# Editing a minibinder against an antibiotic biosynthesis monooxygenase family protein

The target was an antibiotic biosynthesis monooxygenase family protein from Streptosporangiaceae.

Target sequence: MSAGEPGVRVLVYHRAPEGEEFEEAYRRAADLLAGTEGLLRHELLHSPGHHELYLLVMDWADRDAFTGWEQALRHAHHPSPLRRYQDRSRPGGHYEIHLLVSPDGNTT

Starting minibinder: VEEKEIKEAVAELKKYGFPPQYALNLAANQAREMGGGKKTFVKLLKEIVKEVIRYKKKEEKEQ

Predicted starting complex, target first:
Amino acid sequence: MSAGEPGVRVLVYHRAPEGEEFEEAYRRAADLLAGTEGLLRHELLHSPGHHELYLLVMDWADRDAFTGWEQALRHAHHPSPLRRYQDRSRPGGHYEIHLLVSPDGNTT
Amino acid sequence: VEEKEIKEAVAELKKYGFPPQYALNLAANQAREMGGGKKTFVKLLKEIVKEVIRYKKKEEKEQ
């Protein structure tokens, strides 16, 4: 039986017509994210087939760590430099929370 | 002197549930962009604390 909570991966979808400006905004966002409790890593993916599409991938220790962080920043109105690029036109919203599934079933 | 002010700001941020590291990073980045040093950093950090407190007081009134 698993003794702990599974890690979560948050996918945040962005659309940015000016890639250089967006990638600079990501560097600024990365500086702000440094040392964030519960954030294990983050990376930015760029779609070669759709030049304006970017995907921010964040690995969190658990869902509560992400949710608490997201709520705190939203309420204190200090949004990420990436917020204005979030793809709000996407069906299902601009982010999705995923549970990690290992090929060996190991989550502990 | 300034280290005491930083410790007090961090304690306030924790009290109001705002991630202290995010505020520290934000103030540091803003101070760097302005060409400022530690005094500028502390000023910016205090401004973030004031905004966090202001927002939390608005939230309490809604509840």
């Amino acid at each position: 039986m698993s003794a702990g909570e599974p890690g979560v991966r948050v996918l945040v979808y962005h659309r940015a017509p000016e890639g250089e400006e967006f990638e600079e905004a990501y560097r600024r966002a990365a500086d702000l994210l440094a040392g964030t409790e519960g954030l294990l890593r983050h990376e930015l993916l760029h779609s070669p087939g759709h030049h304006e599409l970017y995907l921010l991938v964040m690995d969190w220790a658990d869902r509560d760590a992400f949710t608490g962080w997201e709520q705190a920043l939203r309420h204190a109105h200090h949004p990420s430099p990436l917020r204005r690029y979030q793809d709000r036109s996407r069906p299902g919203g601009h982010y999705e929370i995923h549970l990690l599934v290992s090929p060996d079933g190991n989550t502990t | 002197v300034e280290e005491k002010e930083i410790k007090e700001a961090v304690a306030e941020l924790k009290k109001y549930g705002f991630p202290p590291q995010y505020a520290l990073n934000l103030a540091a980045n803003q101070a760097r962009e302005m060409g400022g040093g530690k005094k500028t950093f502390v000023k910016l950090l205090k401004e973030i604390v004031k905004e966090v407190i202001r927002y939390k007081k608005k939230e309490e009134k809604e509840q």

Nothing here was measured; every structure and outcome was predicted.

## Leucine for Ile48

Leucine in place of Ile48 in the binder left predicted binding about as it was. Both isomers rested against target His78 from helix 3, suggesting that either shape suited this contact. The starting design remained the incumbent.

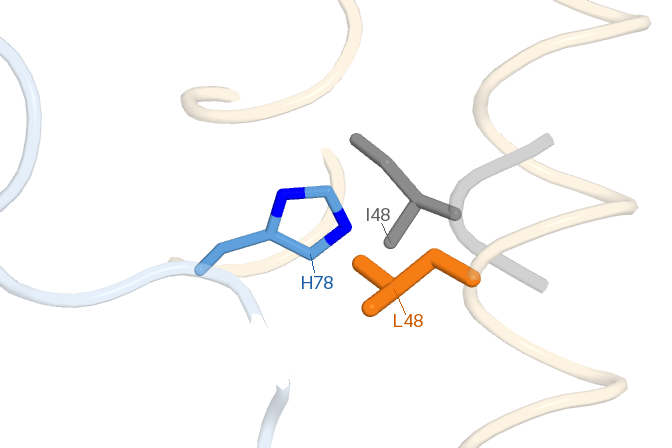
Leucine (orange) in place of Ile48 (gray), with target His78 (blue). Each close-up shows one of several predicted models, with close polar atoms joined by dashes; the discussion ignores those that don't recur across predictions.

## Methionine for Leu26, leucine for Tyr55

This candidate modelled methionine in place of Leu26 and leucine in place of Tyr55, and binding appeared essentially unaffected. Met26, in helix 2, still touched target Leu32 and His78. Leu55 gave up a hydrogen bond to target His75 for packing against Ala76 and His77, perhaps an even trade. Neither edit was kept.

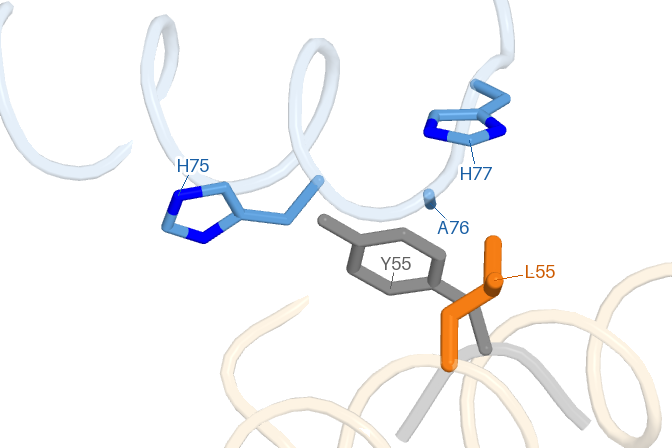
Leucine in place of Tyr55, with target His75, Ala76 and His77.

## Lysine for Glu33, glutamate for Tyr55

With lysine in place of Glu33 and glutamate in place of Tyr55, predicted recognition roughly equalled that of the incumbent, which stayed. The candidate could not be placed reliably, so contacts did not explain why these charge changes were tolerated.

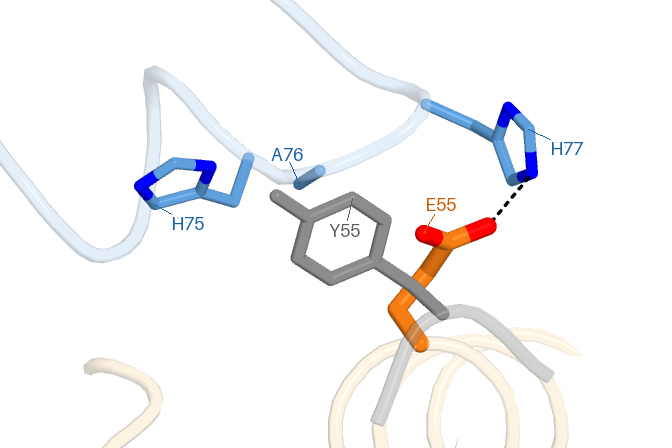
Glutamate in place of Tyr55, with target His75, Ala76 and His77.

## Glutamate for Phe18, valine for Glu51

Here glutamate in place of Phe18 and valine in place of Glu51 lowered predicted binding and were dropped. The binder's loop residue Phe18 had touched target Ala76, and Glu51 target His77. The new arrangement was uncertain, but a charge beside alanine's methyl group may have been costly.

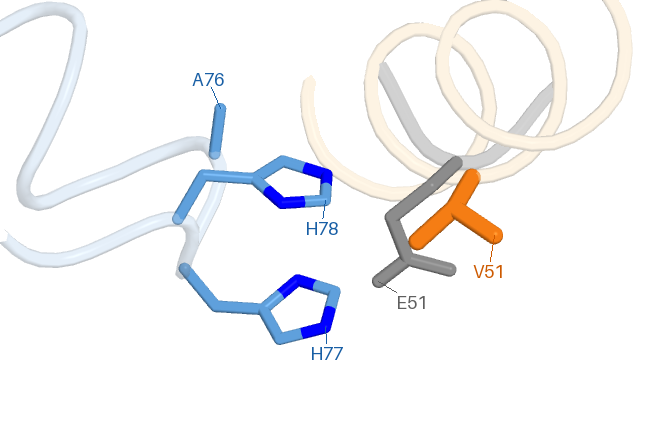
Valine in place of Glu51, overlaid on the incumbent's pose, with target Ala76, His77 and His78.

## Methionine for Lys56

Methionine in place of Lys56 in the binder strengthened predicted binding. The lysine, in helix 3, had no steady partner, whereas methionine reached Ala72 and His75 on a target helix. Its flexible, nonpolar chain probably suited that surface, outweighing losses that included binder Tyr55's hydrogen bond. This candidate became the incumbent.

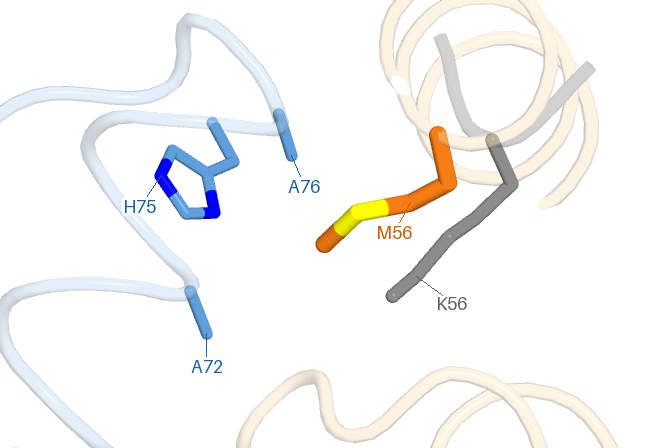
Methionine in place of Lys56, with target Ala72, His75 and Ala76.

## Threonine for Glu33, methionine for Val52, phenylalanine for Met56

Modelled together, threonine in place of Glu33, methionine in place of Val52 and phenylalanine in place of Met56 appeared to impair binding and were discarded. No dependable complex emerged. Two larger side chains may have crowded the target around Ala72 and His75, where the binder's Met56 had fitted.

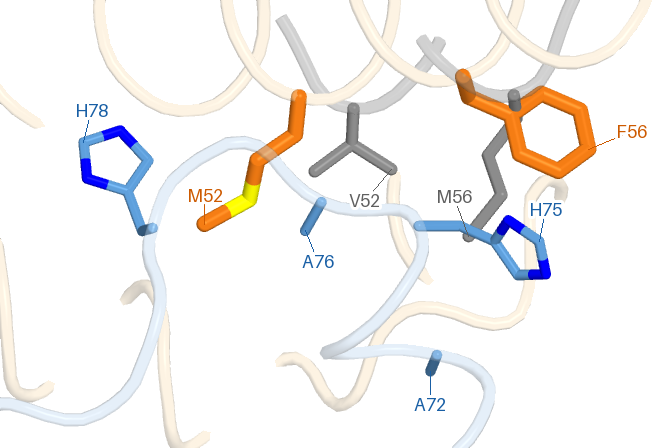
Methionine in place of Val52 and phenylalanine in place of Met56, with target Ala72, His75, Ala76 and His78.

## Lysine for Pro19, glutamate for Tyr22, methionine for Glu59

With lysine in place of Pro19, glutamate in place of Tyr22 and methionine in place of Glu59, predicted recognition was far poorer, and the incumbent stood. Pro19 had lain against target Trp69 and Leu73, Tyr22 against target Leu32 and Leu73, and Glu59 against target His75. New contacts were unresolved, but two charges plausibly suited the hydrophobic patch badly.

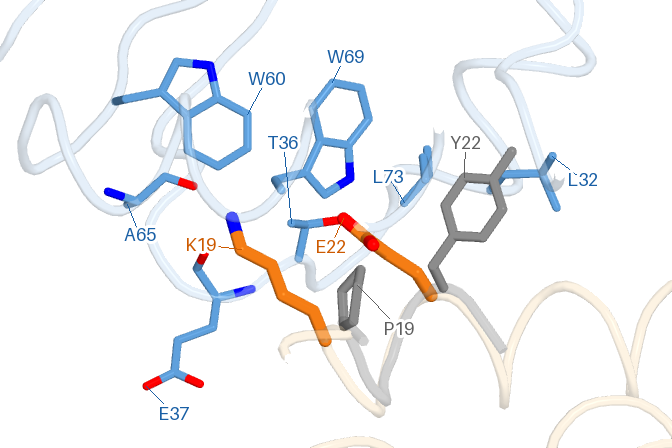
Glutamate in place of Tyr22 and lysine in place of Pro19, overlaid on the incumbent's pose, with target Leu32, Trp69 and Leu73.

## Tryptophan for Phe18, glutamine for Asn25

Here tryptophan in place of Phe18 and glutamine in place of Asn25 sharply lowered predicted binding and were rejected. Asn25, in helix 2, had hydrogen-bonded to the target backbone at Asp31, Leu32 and Ala34. Glutamine may have overreached, or tryptophan proved too bulky; no trustworthy structure settled the matter.

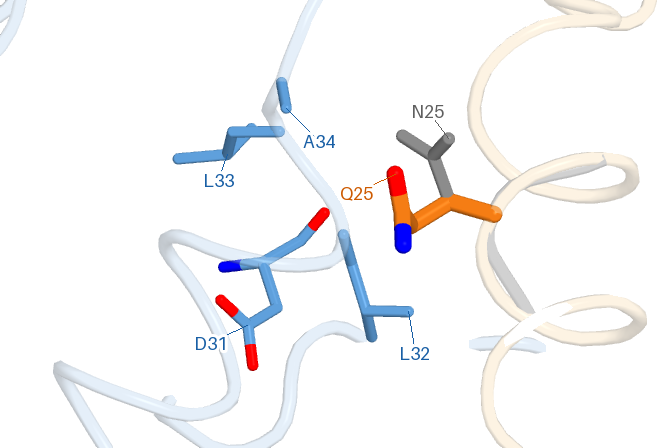
Glutamine in place of Asn25, overlaid on the incumbent's pose, with target Asp31 through Ala34.

## Isoleucine for Asn29, alanine for Glu59

Isoleucine in place of Asn29 and alanine in place of Glu59 strengthened predicted binding, and both were kept. Asn29 had only grazed target Asp31 and Leu32, whereas isoleucine packed against both, probably extending helix 2's nonpolar face. Ala59 still touched target His75, and binder Tyr22 gained packing against target His78. Neither edit could be credited alone.

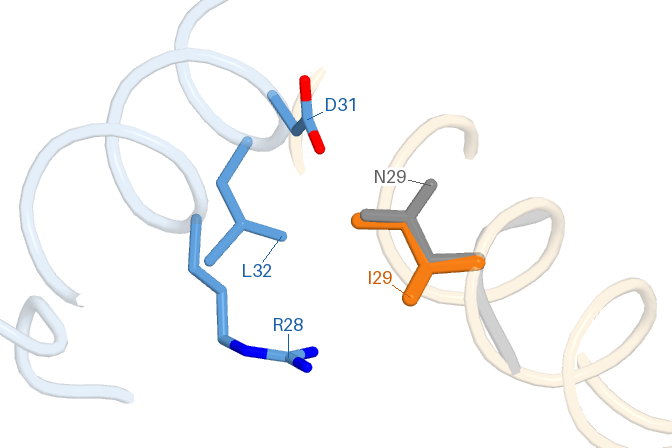
Isoleucine in place of Asn29, with target Arg28, Asp31 and Leu32.

## Proline for Gly17, asparagine for Tyr55

This candidate modelled proline in place of Gly17 and asparagine in place of Tyr55, which appeared to enhance binding and were carried forward. Asn55 added a hydrogen bond to the backbone of target Ala76, while binder Tyr22's hydrogen bond moved from the backbone of target His78 to its side chain. Proline, like glycine, merely brushed target Ala72 but may have stiffened the binder's loop.

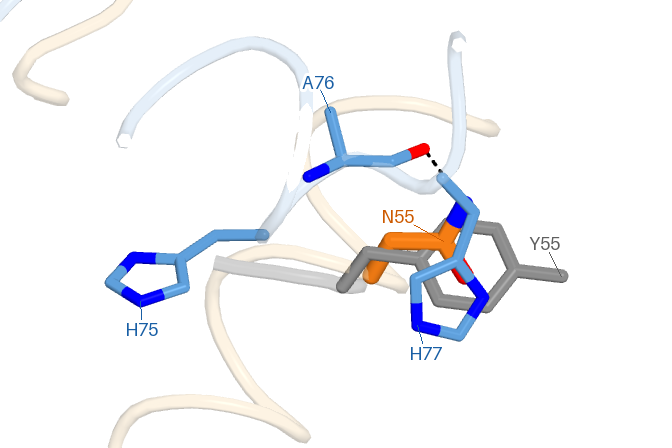
Asparagine in place of Tyr55, with target His75, Ala76 and His77.

## Phenylalanine for Gln21 and Asn55

With phenylalanine in place of both Gln21 and Asn55, predicted recognition fell far below that of the incumbent, which was retained. Gln21 had sat against target Gly35. Although their placement was uncertain, the rings added bulk, and phenylalanine could not reproduce asparagine's hydrogen bond to target Ala76.

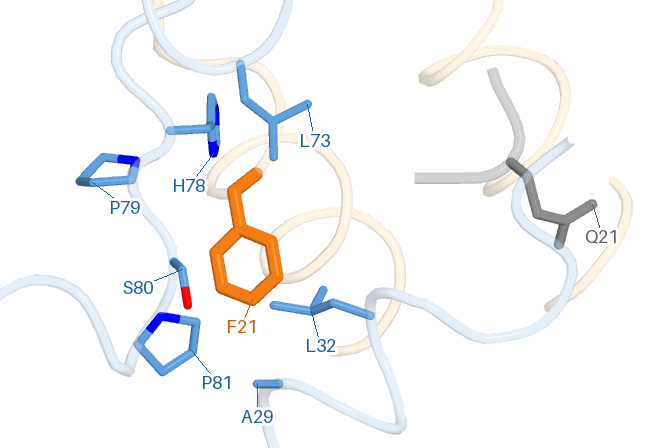
Phenylalanine in place of Gln21, overlaid on the incumbent's pose, with target Leu32, Leu73 and His78.

## Alanine for Asn25, phenylalanine for Ile29

Here alanine in place of Asn25 and phenylalanine in place of Ile29 greatly lowered predicted binding and were dropped. The complex was poorly defined. Alanine lacked the amide that had held the target backbone, and phenylalanine may have fitted badly against target Asp31 and Leu32.

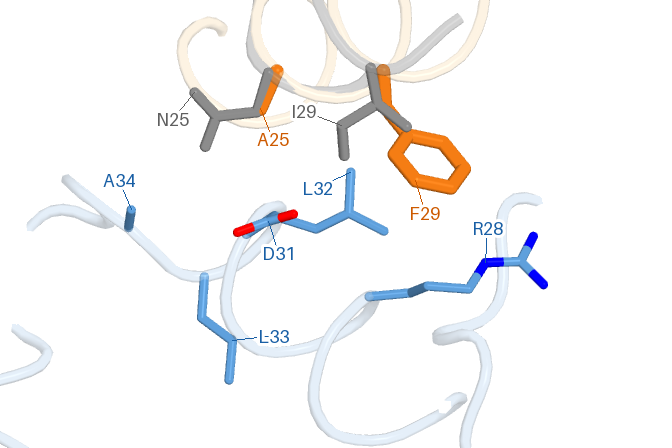
Alanine in place of Asn25 and phenylalanine in place of Ile29, with target Arg28 and Asp31 through Ala34.

## Phenylalanine for Asn25, leucine for Arg32, isoleucine for Val52

Phenylalanine in place of Asn25, leucine in place of Arg32 and isoleucine in place of Val52 severely weakened predicted binding, and the incumbent stayed. Arg32 had only skimmed target Asp31, and the Val52 edit was conservative, so losing Asn25's hydrogen bonds seemed the likeliest cause, though no reliable structure confirmed it.

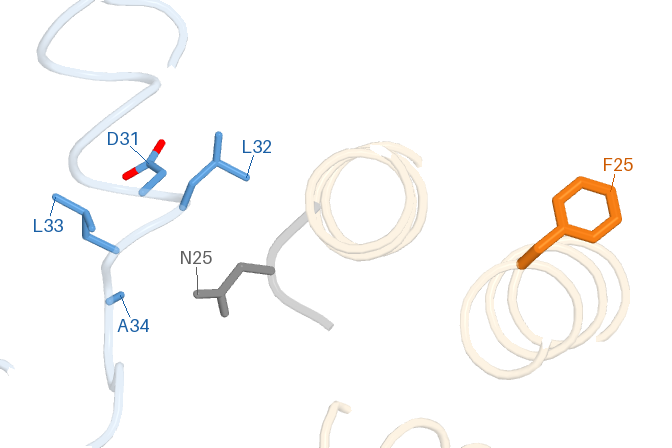
Phenylalanine in place of Asn25, overlaid on the incumbent's pose, with target Asp31 through Ala34.

## Phenylalanine for Asn25, tyrosine for Val52

Modelled together, phenylalanine in place of Asn25 and tyrosine in place of Val52 appeared to impair binding greatly and were discarded. The geometry was again unresolved. Besides the missing amide, tyrosine may have been too large beside target Ala76.

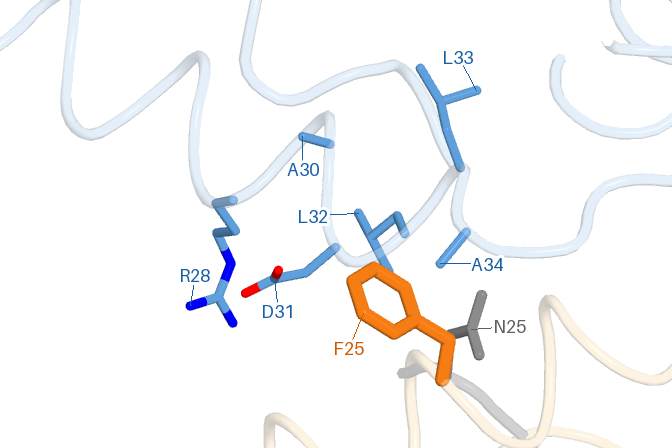
Phenylalanine in place of Asn25, overlaid on the incumbent's pose, with target Arg28 and Ala30 through Ala34.

## Lysine for Glu12, glutamine for Met34, isoleucine for Val52

With lysine in place of Glu12, glutamine in place of Met34 and isoleucine in place of Val52, predicted recognition improved, and all three were kept. Binder positions 12 and 34 had no steady target contact before or after, and isoleucine met target Ala76 as valine had. The contacts did not explain the gain.

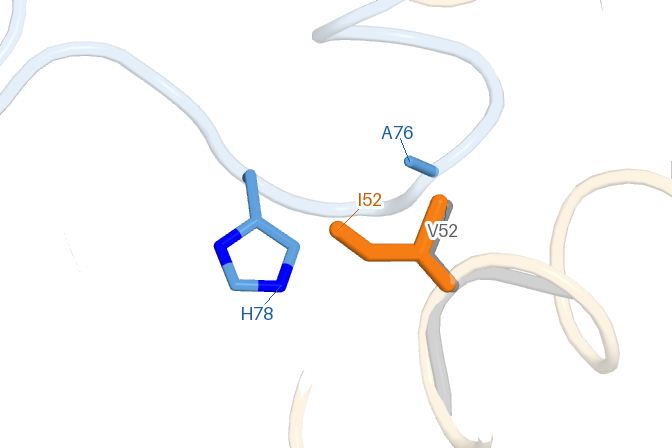
Isoleucine in place of Val52, with target Ala76 and His78.

## Isoleucine for Leu26, methionine for Ala59

Here isoleucine in place of Leu26 and methionine in place of Ala59 sharply lowered predicted binding and were rejected. Ile26 touched target His78 as well as Leu32, and Met59 still met target His75. Binder Tyr22, however, lost both its packing and its hydrogen bond with His78, perhaps because the branched isoleucine disturbed that pairing.

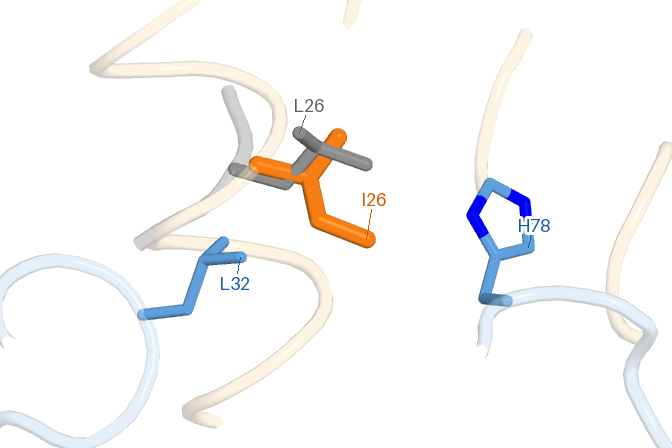
Isoleucine in place of Leu26, with target Leu32 and His78.

## The resulting design and the target's preferences

The best design was the candidate that added Lys12, Gln34 and Ile52 to the earlier Pro17, Ile29, Asn55, Met56 and Ala59. Its interface was confidently modelled, and its predicted binding far surpassed that of the starting design.

Final sequence: VEEKEIKEAVAKLKKYPFPPQYALNLAAIQAREQGGGKKTFVKLLKEIVKEIIRNMKKAEKEQ

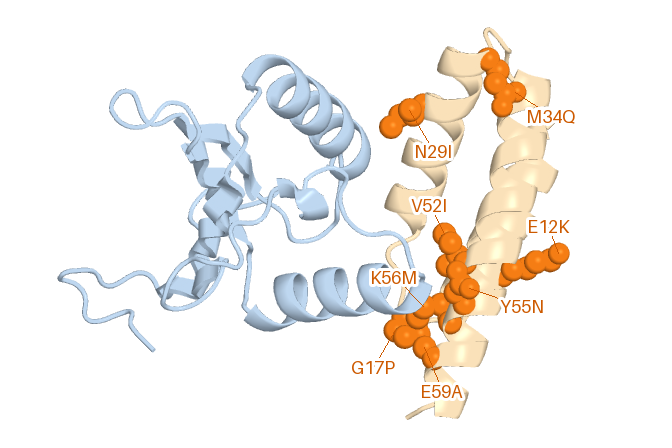
The final complex, with the target pale blue, the binder pale orange and side chains that differ from the start as orange spheres.

Around target Leu32 and Leu73, the predictions favored aromatic and aliphatic binder residues: Phe18, Tyr22, Leu26 and Ile29. They favored short amides, Asn25 and Asn55, for hydrogen bonds to the target backbone, and nonpolar Ile52, Met56 and Ala59 against target His75 and Ala76. In the final model, binder Tyr22 and Glu51 hydrogen-bonded to target His78, while Arg32 and Glu33 formed salt bridges with target Asp31 and Arg28, respectively.

Only Met56's benefit was isolated, so the other preferences were inferred from contacts and combined edits. On that evidence, the predictions disfavored replacing the binder's Asn25, putting charges at positions 18, 19 and 22, adding aromatic bulk at 21, 29, 52 or 56, and separating Tyr22 from target His78.